The target is a bacterial ferredoxin, or perhaps one domain of it; ferredoxins are small iron-sulfur proteins that carry electrons. The binder is a nanobody. Every structure and every verdict on binding here is a computer model's estimate, with nothing measured at the bench.

Target sequence: MDNDPFQSLVKKLKIKPGVKHIFLCADQRRAKCCSYEDGMKSWDYLKNRTAELVREEKINVLRTKANCLRFCFKGPIIVIYPDAVWYHSCTPVVIEKILERHIKQGKVVKEYEINLRFLGKK
Starting nanobody: QVQLQESGGGLVQPGGSLRLSCAASGDTSRVKYVGWYRQAPGHQRELVAVKFTGGSADYTESVKGRFTISRDNARKMVYLQMNSLKPEDTAVYYCNAMSYYYGGGGSETYRYWGQGTQVTVSS

The predicted pose of the binder on its target:
């Protein structure tokens, strides 16, 4: 058992196949999908709530602030991997729904899901 | 720590109004968010409204335009003004506060809850 820094970080972050990772667009200087202020409010809410979920409820979930997810419309935008589900209008209330339903129960929050089909029946 | 006590619930007819109050005590200087959740029988507790200290509020879609969250820091009070009430608003309403603390090991976030107040909307 050596002190491999990679193994230490993997243990600290509890990284394993299937762990859900939430990416939120925020902290961009140009207001594309939402204002800087709105994006940072949503990021702050997400960061604090996921930290509490991990600490108090032992729910393993990762989060990352992405300056831009290249989906610059009806933000803040969230994508969750490995599920590959995209959400629009991710205000703090919407983030709470995503955490409670999608993260805790595996149920996509359909009312804010971005439909990835753009051409007819796809 | 923060302690919360709700009041102002009751029975009201559809279309009526109620104002819920939440008295906060303890160390409220680090409260970052205040909010209201509600829970109807057989349903999960849901966030209805949240307000950042010094910032705007956010509401679940079903109450936008009807409910208003506000905070009086001097009196350590949080309010939820509920107008145009509908039967589907019937629930126990919980006041909620989230505090943010910096410790030697890093930042920590704690949520505090009241005991709830019943709101019943029926004719």
């Amino acid at each position: 058992m050596d002190n491999d820094p990679f193994q230490s970080l993997v243990k600290k972050l509890k990284i394993k196949p299937g762990v859900k990772h939430i990416f939120l667009c925020a902290d961009q200087r140009r207001a594309k999908c939402c204002s800087y202020e709105d994006g940072m409010k949503s990021w702050d809410y997400l960061k604090n709530r996921t930290a509490e979920l991990v600490r108090e409820e032992k729910i393993n979930v990762l989060r990352t602030k992405a300056n831009c997810l290249r989906f610059c419309f009806k933000g803040p935008i969230i994508v969750i991997y490995p599920d590959a589900v995209w959400y629009h209008s991710c205000t703090p209330v919407v983030i709470e729904k995503i955490l409670e339903r999608h993260i805790k129960q595996g149920k996509v929050v359909k009312e804010y899901e971005i439909n990835l089909r753009f051409l007819g029946k796809k | 720590q923060v302690q919360l006590q709700e009041s102002g619930g009751g029975l009201v007819q559809p279309g009526g109004s109620l104002r819920l109050s939440c008295a906060a005590s303890g160390d409220t200087s680090r409260v970052k968010y205040v909010g209201w959740y509600r829970q109807a029988p057989g349903h999960q507790r849901e966030l209805v409204a949240v307000k950042f200290t010094g910032g705007s509020a956010d509401y679940t879609e079903s109450v936008k335009g009807r409910f208003t969250i506000s905070r009086d820091n001097a009196r350590k009070m949080v309010y939820l003004q509920m107008n145009s009430l509908k039967p589907e608003d019937t629930a126990v309403y919980y006041c909620n506060a989230m505090s943010y603390y910096y410790g030697g090991g890093g930042s920590e976030t704690y949520r505090y809850w009241g005991q709830g107040t019943q709101v019943t909307v029926s004719s």

Residues are counted straight along each chain as shown, not by an antibody numbering scheme. The site lies mostly on target helices: K41, D44, Y45, N48, R49, E52 and R55 along one stretch, and P92, V93, E96, K97 and Q105 further on. T91 and Y112 add loop contacts. It is a heavily charged surface with a few greasy patches, so for each swap, ask which kind of neighbor the new side chain meets.

Problem: The starting nanobody is the first parent. In CDR2, D58F and Y59N are swapped in together, along with Y110A in CDR3. What does this variant do?

Solution: It ranks far lower than the parent, a large predicted loss. In the parent, D58 hydrogen-bonds to the target's T91 and to the backbone of V93, and packs against T91, P92 and V93. Y59 only grazes V93, and Y110 only grazes R55 and E56. The variant yields no trustworthy placement, so its new contacts can't be read. Phenylalanine cannot replace aspartate's hydrogen bonds, which may matter, but three swaps share the blame.

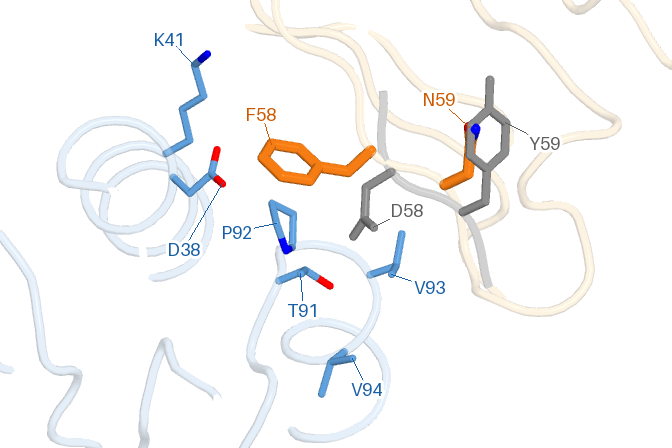
D58F and Y59N in close-up, old side chains gray and new ones orange, beside the target's K41, T91, P92 and V93 in blue. Each close-up shows one of several predicted models, with close polar atoms joined by dashes; the text goes by what most predictions agree on, which may be fewer bonds.

Problem: The parent is unchanged. S56, also in CDR2, becomes threonine: S56T. Does one extra methyl group matter?

Solution: Hardly; the variant scores level with the parent, which stays. S56 hydrogen-bonds to the target's K41, while T56 merely brushes it. Elsewhere, M98 gains packing on N48, D58 loses packing on T91, and T109 loses a hydrogen bond to N48. Threonine is still small and still carries a hydroxyl, which probably keeps the change mild.

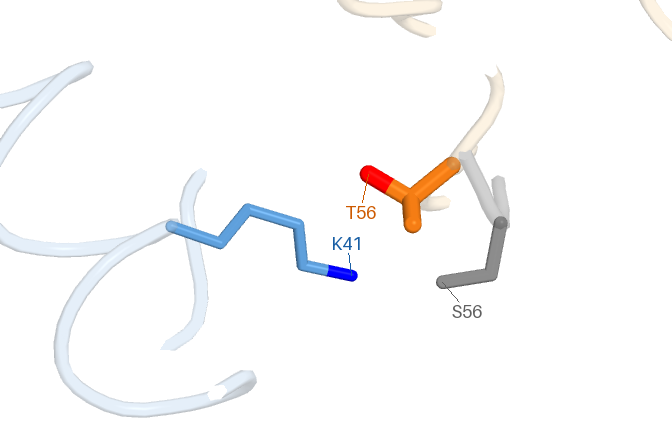
S56T in close-up, with the target's K41.

Problem: K32 sits in CDR1. What happens when K32G removes its whole side chain?

Solution: A large predicted loss follows, and the parent stays. K32 forms a salt bridge with the target's D44 and packs on it. With G32 the model no longer settles on a reliable arrangement. Glycine has no charge to offer an aspartate, a likely part of the cost.

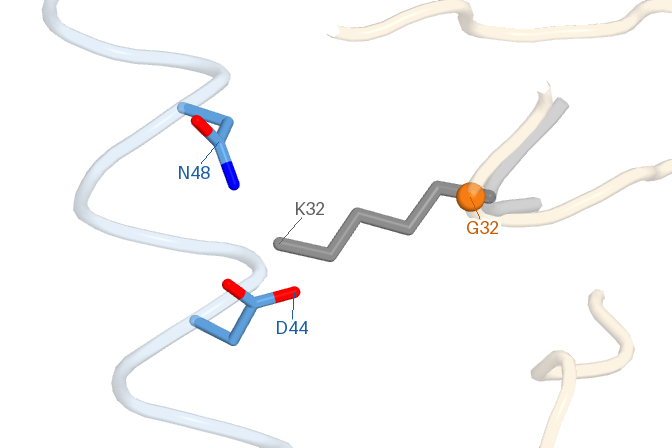
K32G in close-up, with the target's D44 and N48.

Problem: Next door in CDR1, Y33R arrives together with Y110D in CDR3. How does the pair fare?

Solution: It scores far below the parent, which is kept. Y33 is busy: it hydrogen-bonds to the target's D44 and N48 and to the backbone of D44 and Y45, and it packs on Y45. Y110 makes only slight contact. The variant's pose is too uncertain to show what R33 or D110 would touch. Arginine lacks the aromatic ring that packs on Y45, a possible reason, but this pair alone cannot say which swap does the harm.

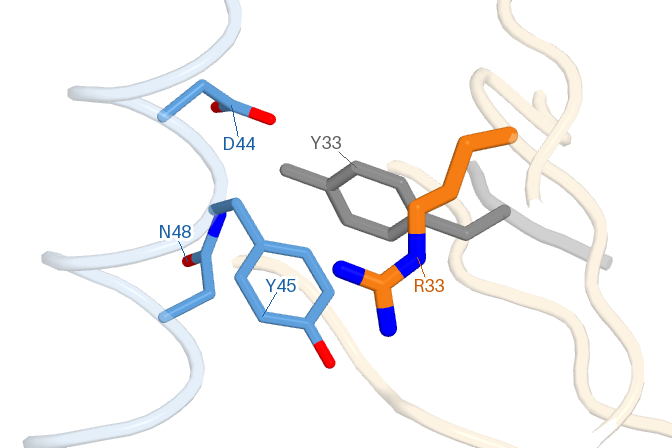
Y33R in close-up, with the target's D44, Y45 and N48.

Problem: Take Y110D by itself, on the same parent. What does it do without R33?

Solution: It ranks about even, so the parent stays. D110 gains a salt bridge with the target's R55 but also sits near E56, a like charge. M98 picks up packing on N48, while Y33 loses its hydrogen bonds to D44 and to the backbone of Y45. Attraction and repulsion may roughly cancel. The result also shifts suspicion for the previous loss toward Y33R, though the two swaps could still interact.

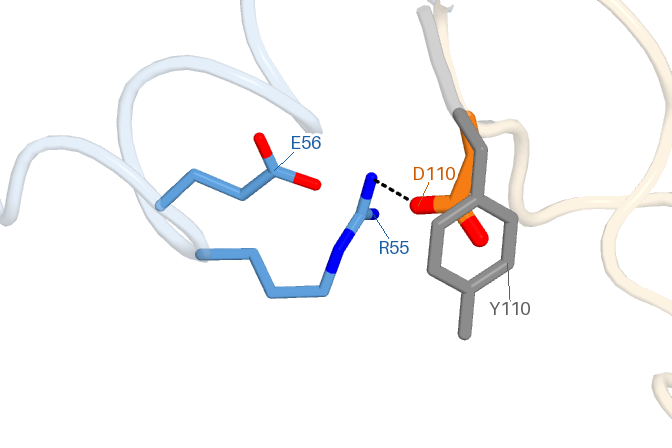
Y110D in close-up, with the target's R55 and E56.

Problem: Return to CDR2 and change position 58 alone, with D58L. Can a greasy side chain serve here?

Solution: The prediction says no: the variant ranks far lower and the parent is retained. D58's hydrogen bonds to T91 and the backbone of V93 are ones leucine's side chain cannot make. That plausibly outweighs any appeal to P92 and V93, although no dependable pose exists to check it.

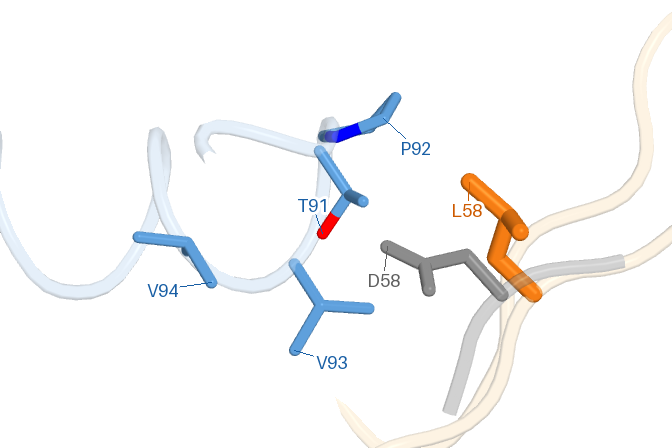
D58L in close-up, with the target's T91, P92 and V93.

Problem: R111, in CDR3, lies between a target arginine and a target glutamate. What does R111H do?

Solution: It brings another large predicted loss, and the parent stands. R111 pairs with E52 in a salt bridge and packs on both R49 and E52, despite R49's like charge. H111 has no confidently modelled position. Histidine is shorter and mostly uncharged at neutral pH, so it probably answers E52 less well.

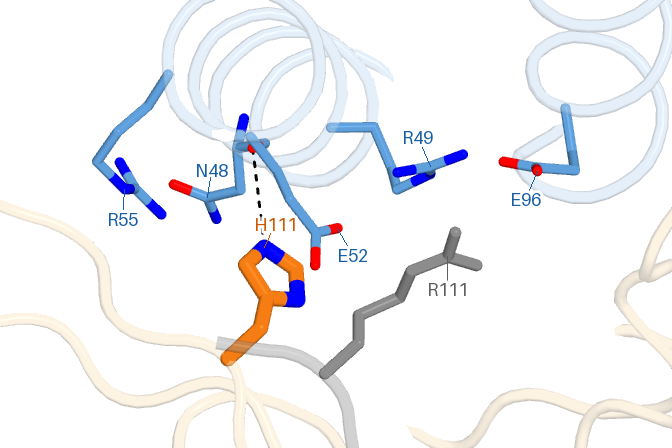
R111H in close-up, with the target's R49, E52 and R55.

Problem: V50N in CDR2 comes with Y110R in CDR3. Both parent residues touch the target only lightly. Is the variant therefore harmless?

Solution: No, it scores far below the parent, which remains. V50 grazes the target's P92 and V93, and Y110 grazes R55 and E56. The model commits to no pose for the variant. A polar asparagine suits a nonpolar patch poorly, and R110 brings positive charge toward R55; either could contribute, and neither is isolated.

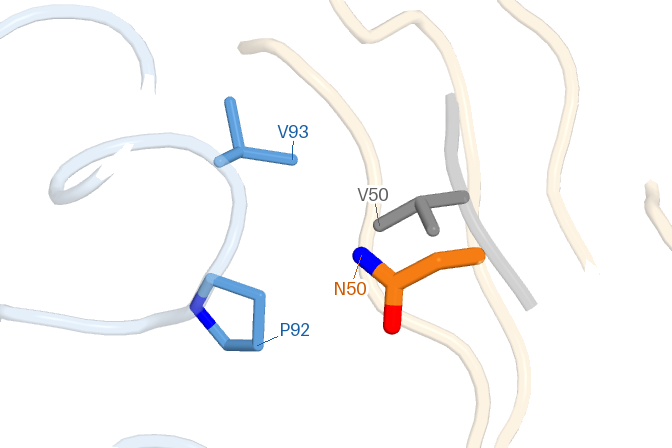
V50N in close-up, with the target's P92 and V93.

Problem: F52Y, in CDR2, adds a single hydroxyl to an aromatic ring. How much can that change?

Solution: A great deal, by this prediction: the variant ranks far lower, and the parent is kept. F52 packs on the target's K41 and P92, but Y52 cannot be placed with any confidence. Perhaps the added polar group is unwelcome in a spot that F52 fills by packing alone.

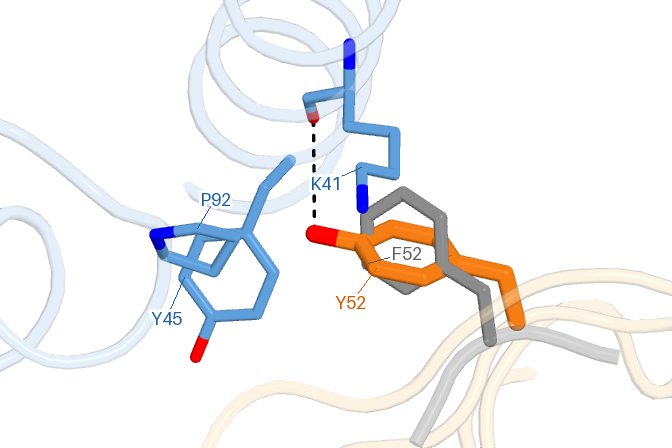
F52Y in close-up, with the target's K41, Y45 and P92.

Problem: G55F in CDR2 is paired with E108I in CDR3. What do two larger nonpolar gains in bulk or greasiness bring?

Solution: A predicted gain, and this variant becomes the parent, carrying F55 and I108. G55 has no steady contact, whereas F55 packs on the target's E37, M40 and K41. E108 only grazes R55; I108 packs on it. S56 adds a backbone hydrogen bond to K41, and M98 packs on N48. Extra nonpolar surface may help, but the credit is shared.

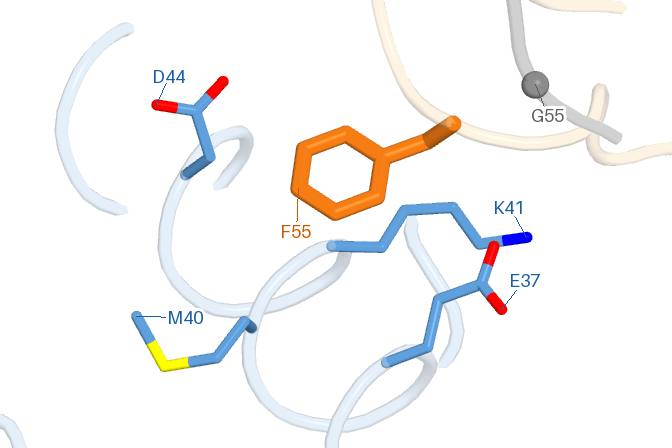
G55F in close-up, with the target's E37, M40, K41 and D44.

Problem: On this new parent, position 52 changes again, now by F52L. Does losing the ring hurt?

Solution: It does not; the variant ranks higher and becomes the parent, with L52 carried forward. F52 here packs on the target's K41, Y45 and P92, while L52 packs only on Y45. Fewer contacts and a better score do not line up, so the contacts leave this gain unexplained. Leucine is at least still nonpolar, unlike Y52 with its hydroxyl.

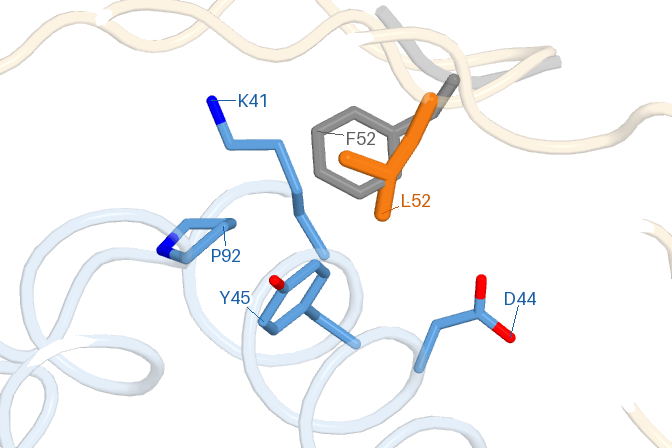
F52L in close-up, with the target's K41, Y45 and P92.

Problem: The parent has changed twice since D58L. Does D58I fare differently on it?

Solution: No, it is again a large predicted loss, and the parent stays. D58 still hydrogen-bonds to T91 and to the backbone of V93, and isoleucine's side chain can do neither. The variant's own placement is not credible enough to read contacts from.

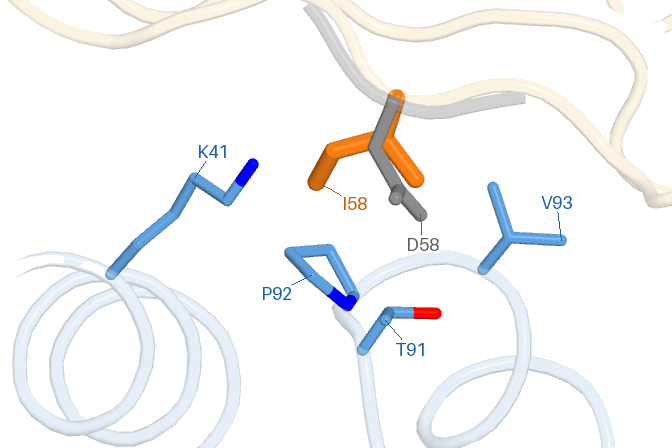
D58I laid onto the earlier design's pose, with the target's K41, T91, P92 and V93.

Problem: Three swaps come at once: S56L in CDR2, with I108H and R111P in CDR3. What is the combined effect?

Solution: The variant ranks far below the parent, which is retained, though this time contacts can be read. L56 keeps the backbone hydrogen bond to the target's K41 but loses the side chain's. H108 still packs on R55. P111 trades R49 for E56 and still packs on E52. Also gone are Y37's hydrogen bond to E96, Y100's packing on N48 and T109's packing on E52. Losing arginine's charge beside E52 may contribute, but no swap is isolated.

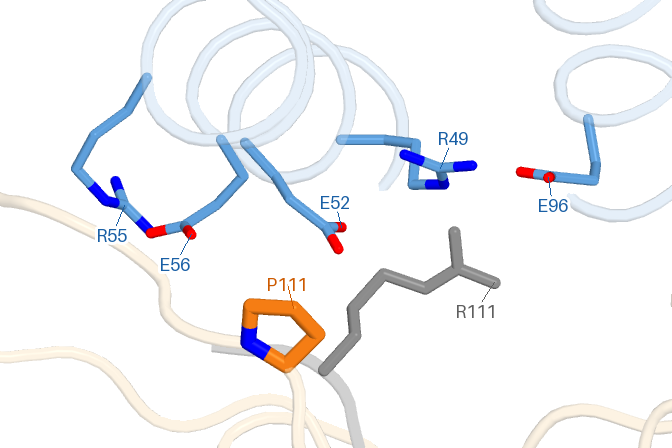
R111P in close-up, with the target's R49, E52, R55 and E56.

Problem: Test position 111 alone with R111F. Can a large ring stand in for arginine?

Solution: Not fully: the variant scores below the parent, a plain loss rather than a large one, and the parent holds. F111 still packs on the target's R49 and E52. Y37 gains a hydrogen bond to Y45, L47 packs on Y45, and D58 forms a salt bridge with K41, while Y100 loses packing on N48. Since packing at 111 survives, the missing positive charge near E52 is a reasonable suspect.

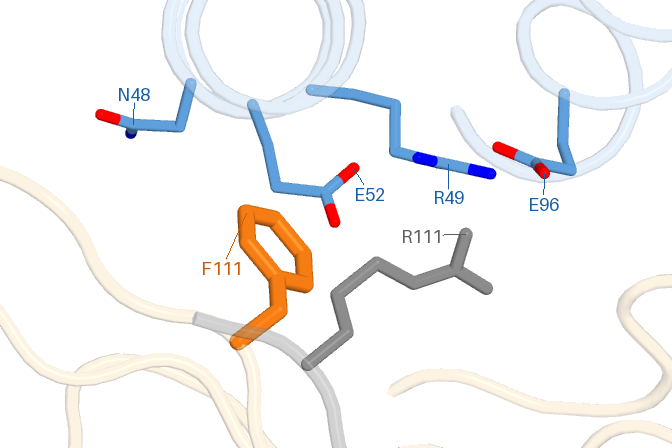
R111F in close-up, with the target's R49, E52 and N48.

Problem: Y33W in CDR1, F55S in CDR2 and Y110I in CDR3 are made together. What follows when one ring grows and two disappear?

Solution: A predicted gain, so W33, S55 and I110 join the parent. Y33 hydrogen-bonds to D44, its backbone and N48; W33 keeps a hydrogen bond to D44 and packs on K41, Y45 and P92. S55 gives up F55's packing and only skims K41, and I110 touches R55 more lightly than Y110. D58 gains a salt bridge with K41 but loses its T91 contacts, L52 loses Y45, M98 packs on Y45, and T109 hydrogen-bonds to N48. Tryptophan's broad ring may help, but the trio shares the credit.

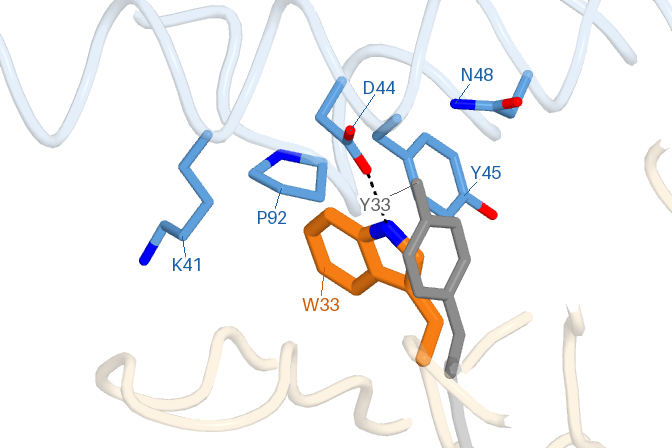
Y33W in close-up, with the target's K41, D44, Y45 and P92.

Problem: In this parent, D58 faces K41. What if D58R reverses its charge, with Y59N alongside?

Solution: The variant ranks far lower, and the parent stays. D58 has a salt bridge with the target's K41 and packs on P92; Y59 only grazes V93. No reliable pose emerges. Arginine would set positive against positive near K41, a likely problem, though Y59N may add to it.

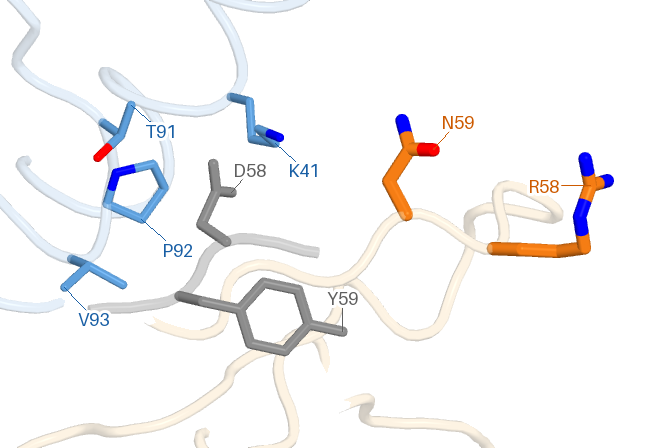
D58R and Y59N laid onto the earlier design's pose, with the target's K41, T91, P92 and V93.

The best design is therefore the parent carrying W33, L52, S55, I108 and I110, and it ranks far above the starting nanobody by prediction: QVQLQESGGGLVQPGGSLRLSCAASGDTSRVKWVGWYRQAPGHQRELVAVKLTGSSADYTESVKGRFTISRDNARKMVYLQMNSLKPEDTAVYYCNAMSYYYGGGGSITIRYWGQGTQVTVSS

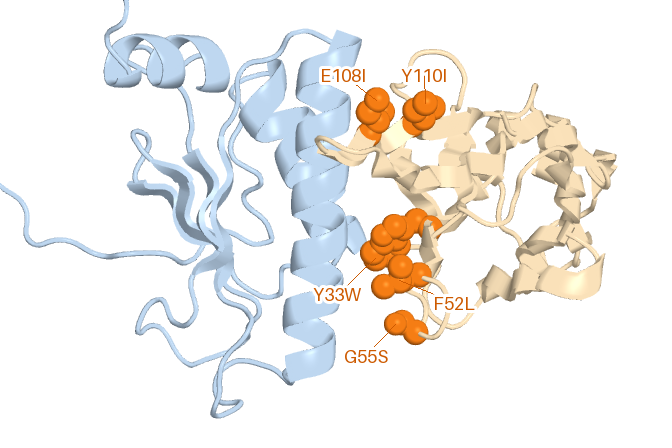
The whole final complex, target pale blue and binder pale orange, with the side chains that differ from the start as orange spheres.

So what does this target want from a binder? The predictions favor matching its charges first. Position 58 calls for aspartate: leucine and isoleucine each fail alone, and phenylalanine and arginine fail in combinations. Position 111 favors arginine near E52, since histidine and phenylalanine both lose alone. Lysine at 32 suits D44 in the starting design, and glycine there is costly, yet the final interface lists no contact for K32, so its role is less certain.

Next, fit the less polar spots. Position 52 favors a nonpolar side chain, with leucine above phenylalanine and tyrosine to be avoided. Position 33 seems to want an aromatic ring that can also hydrogen-bond to D44; tryptophan's support comes from a group of swaps, and arginine's failure from a pair. At 56, a small hydroxyl side chain near K41 works, whether serine or threonine.

Other positions teach less. Position 110 tolerates aspartate, and isoleucine appears there in a gaining group. Isoleucine at 108 also arrives in a gaining pair, while 55 accepts phenylalanine and then serine, each in company. M98, Y100 and T109, never swapped here, help hold the final interface around Y45, N48 and E52, so they are sensible to keep. Above all, avoid stripping away a charge that answers one on the target, or placing a like charge against it.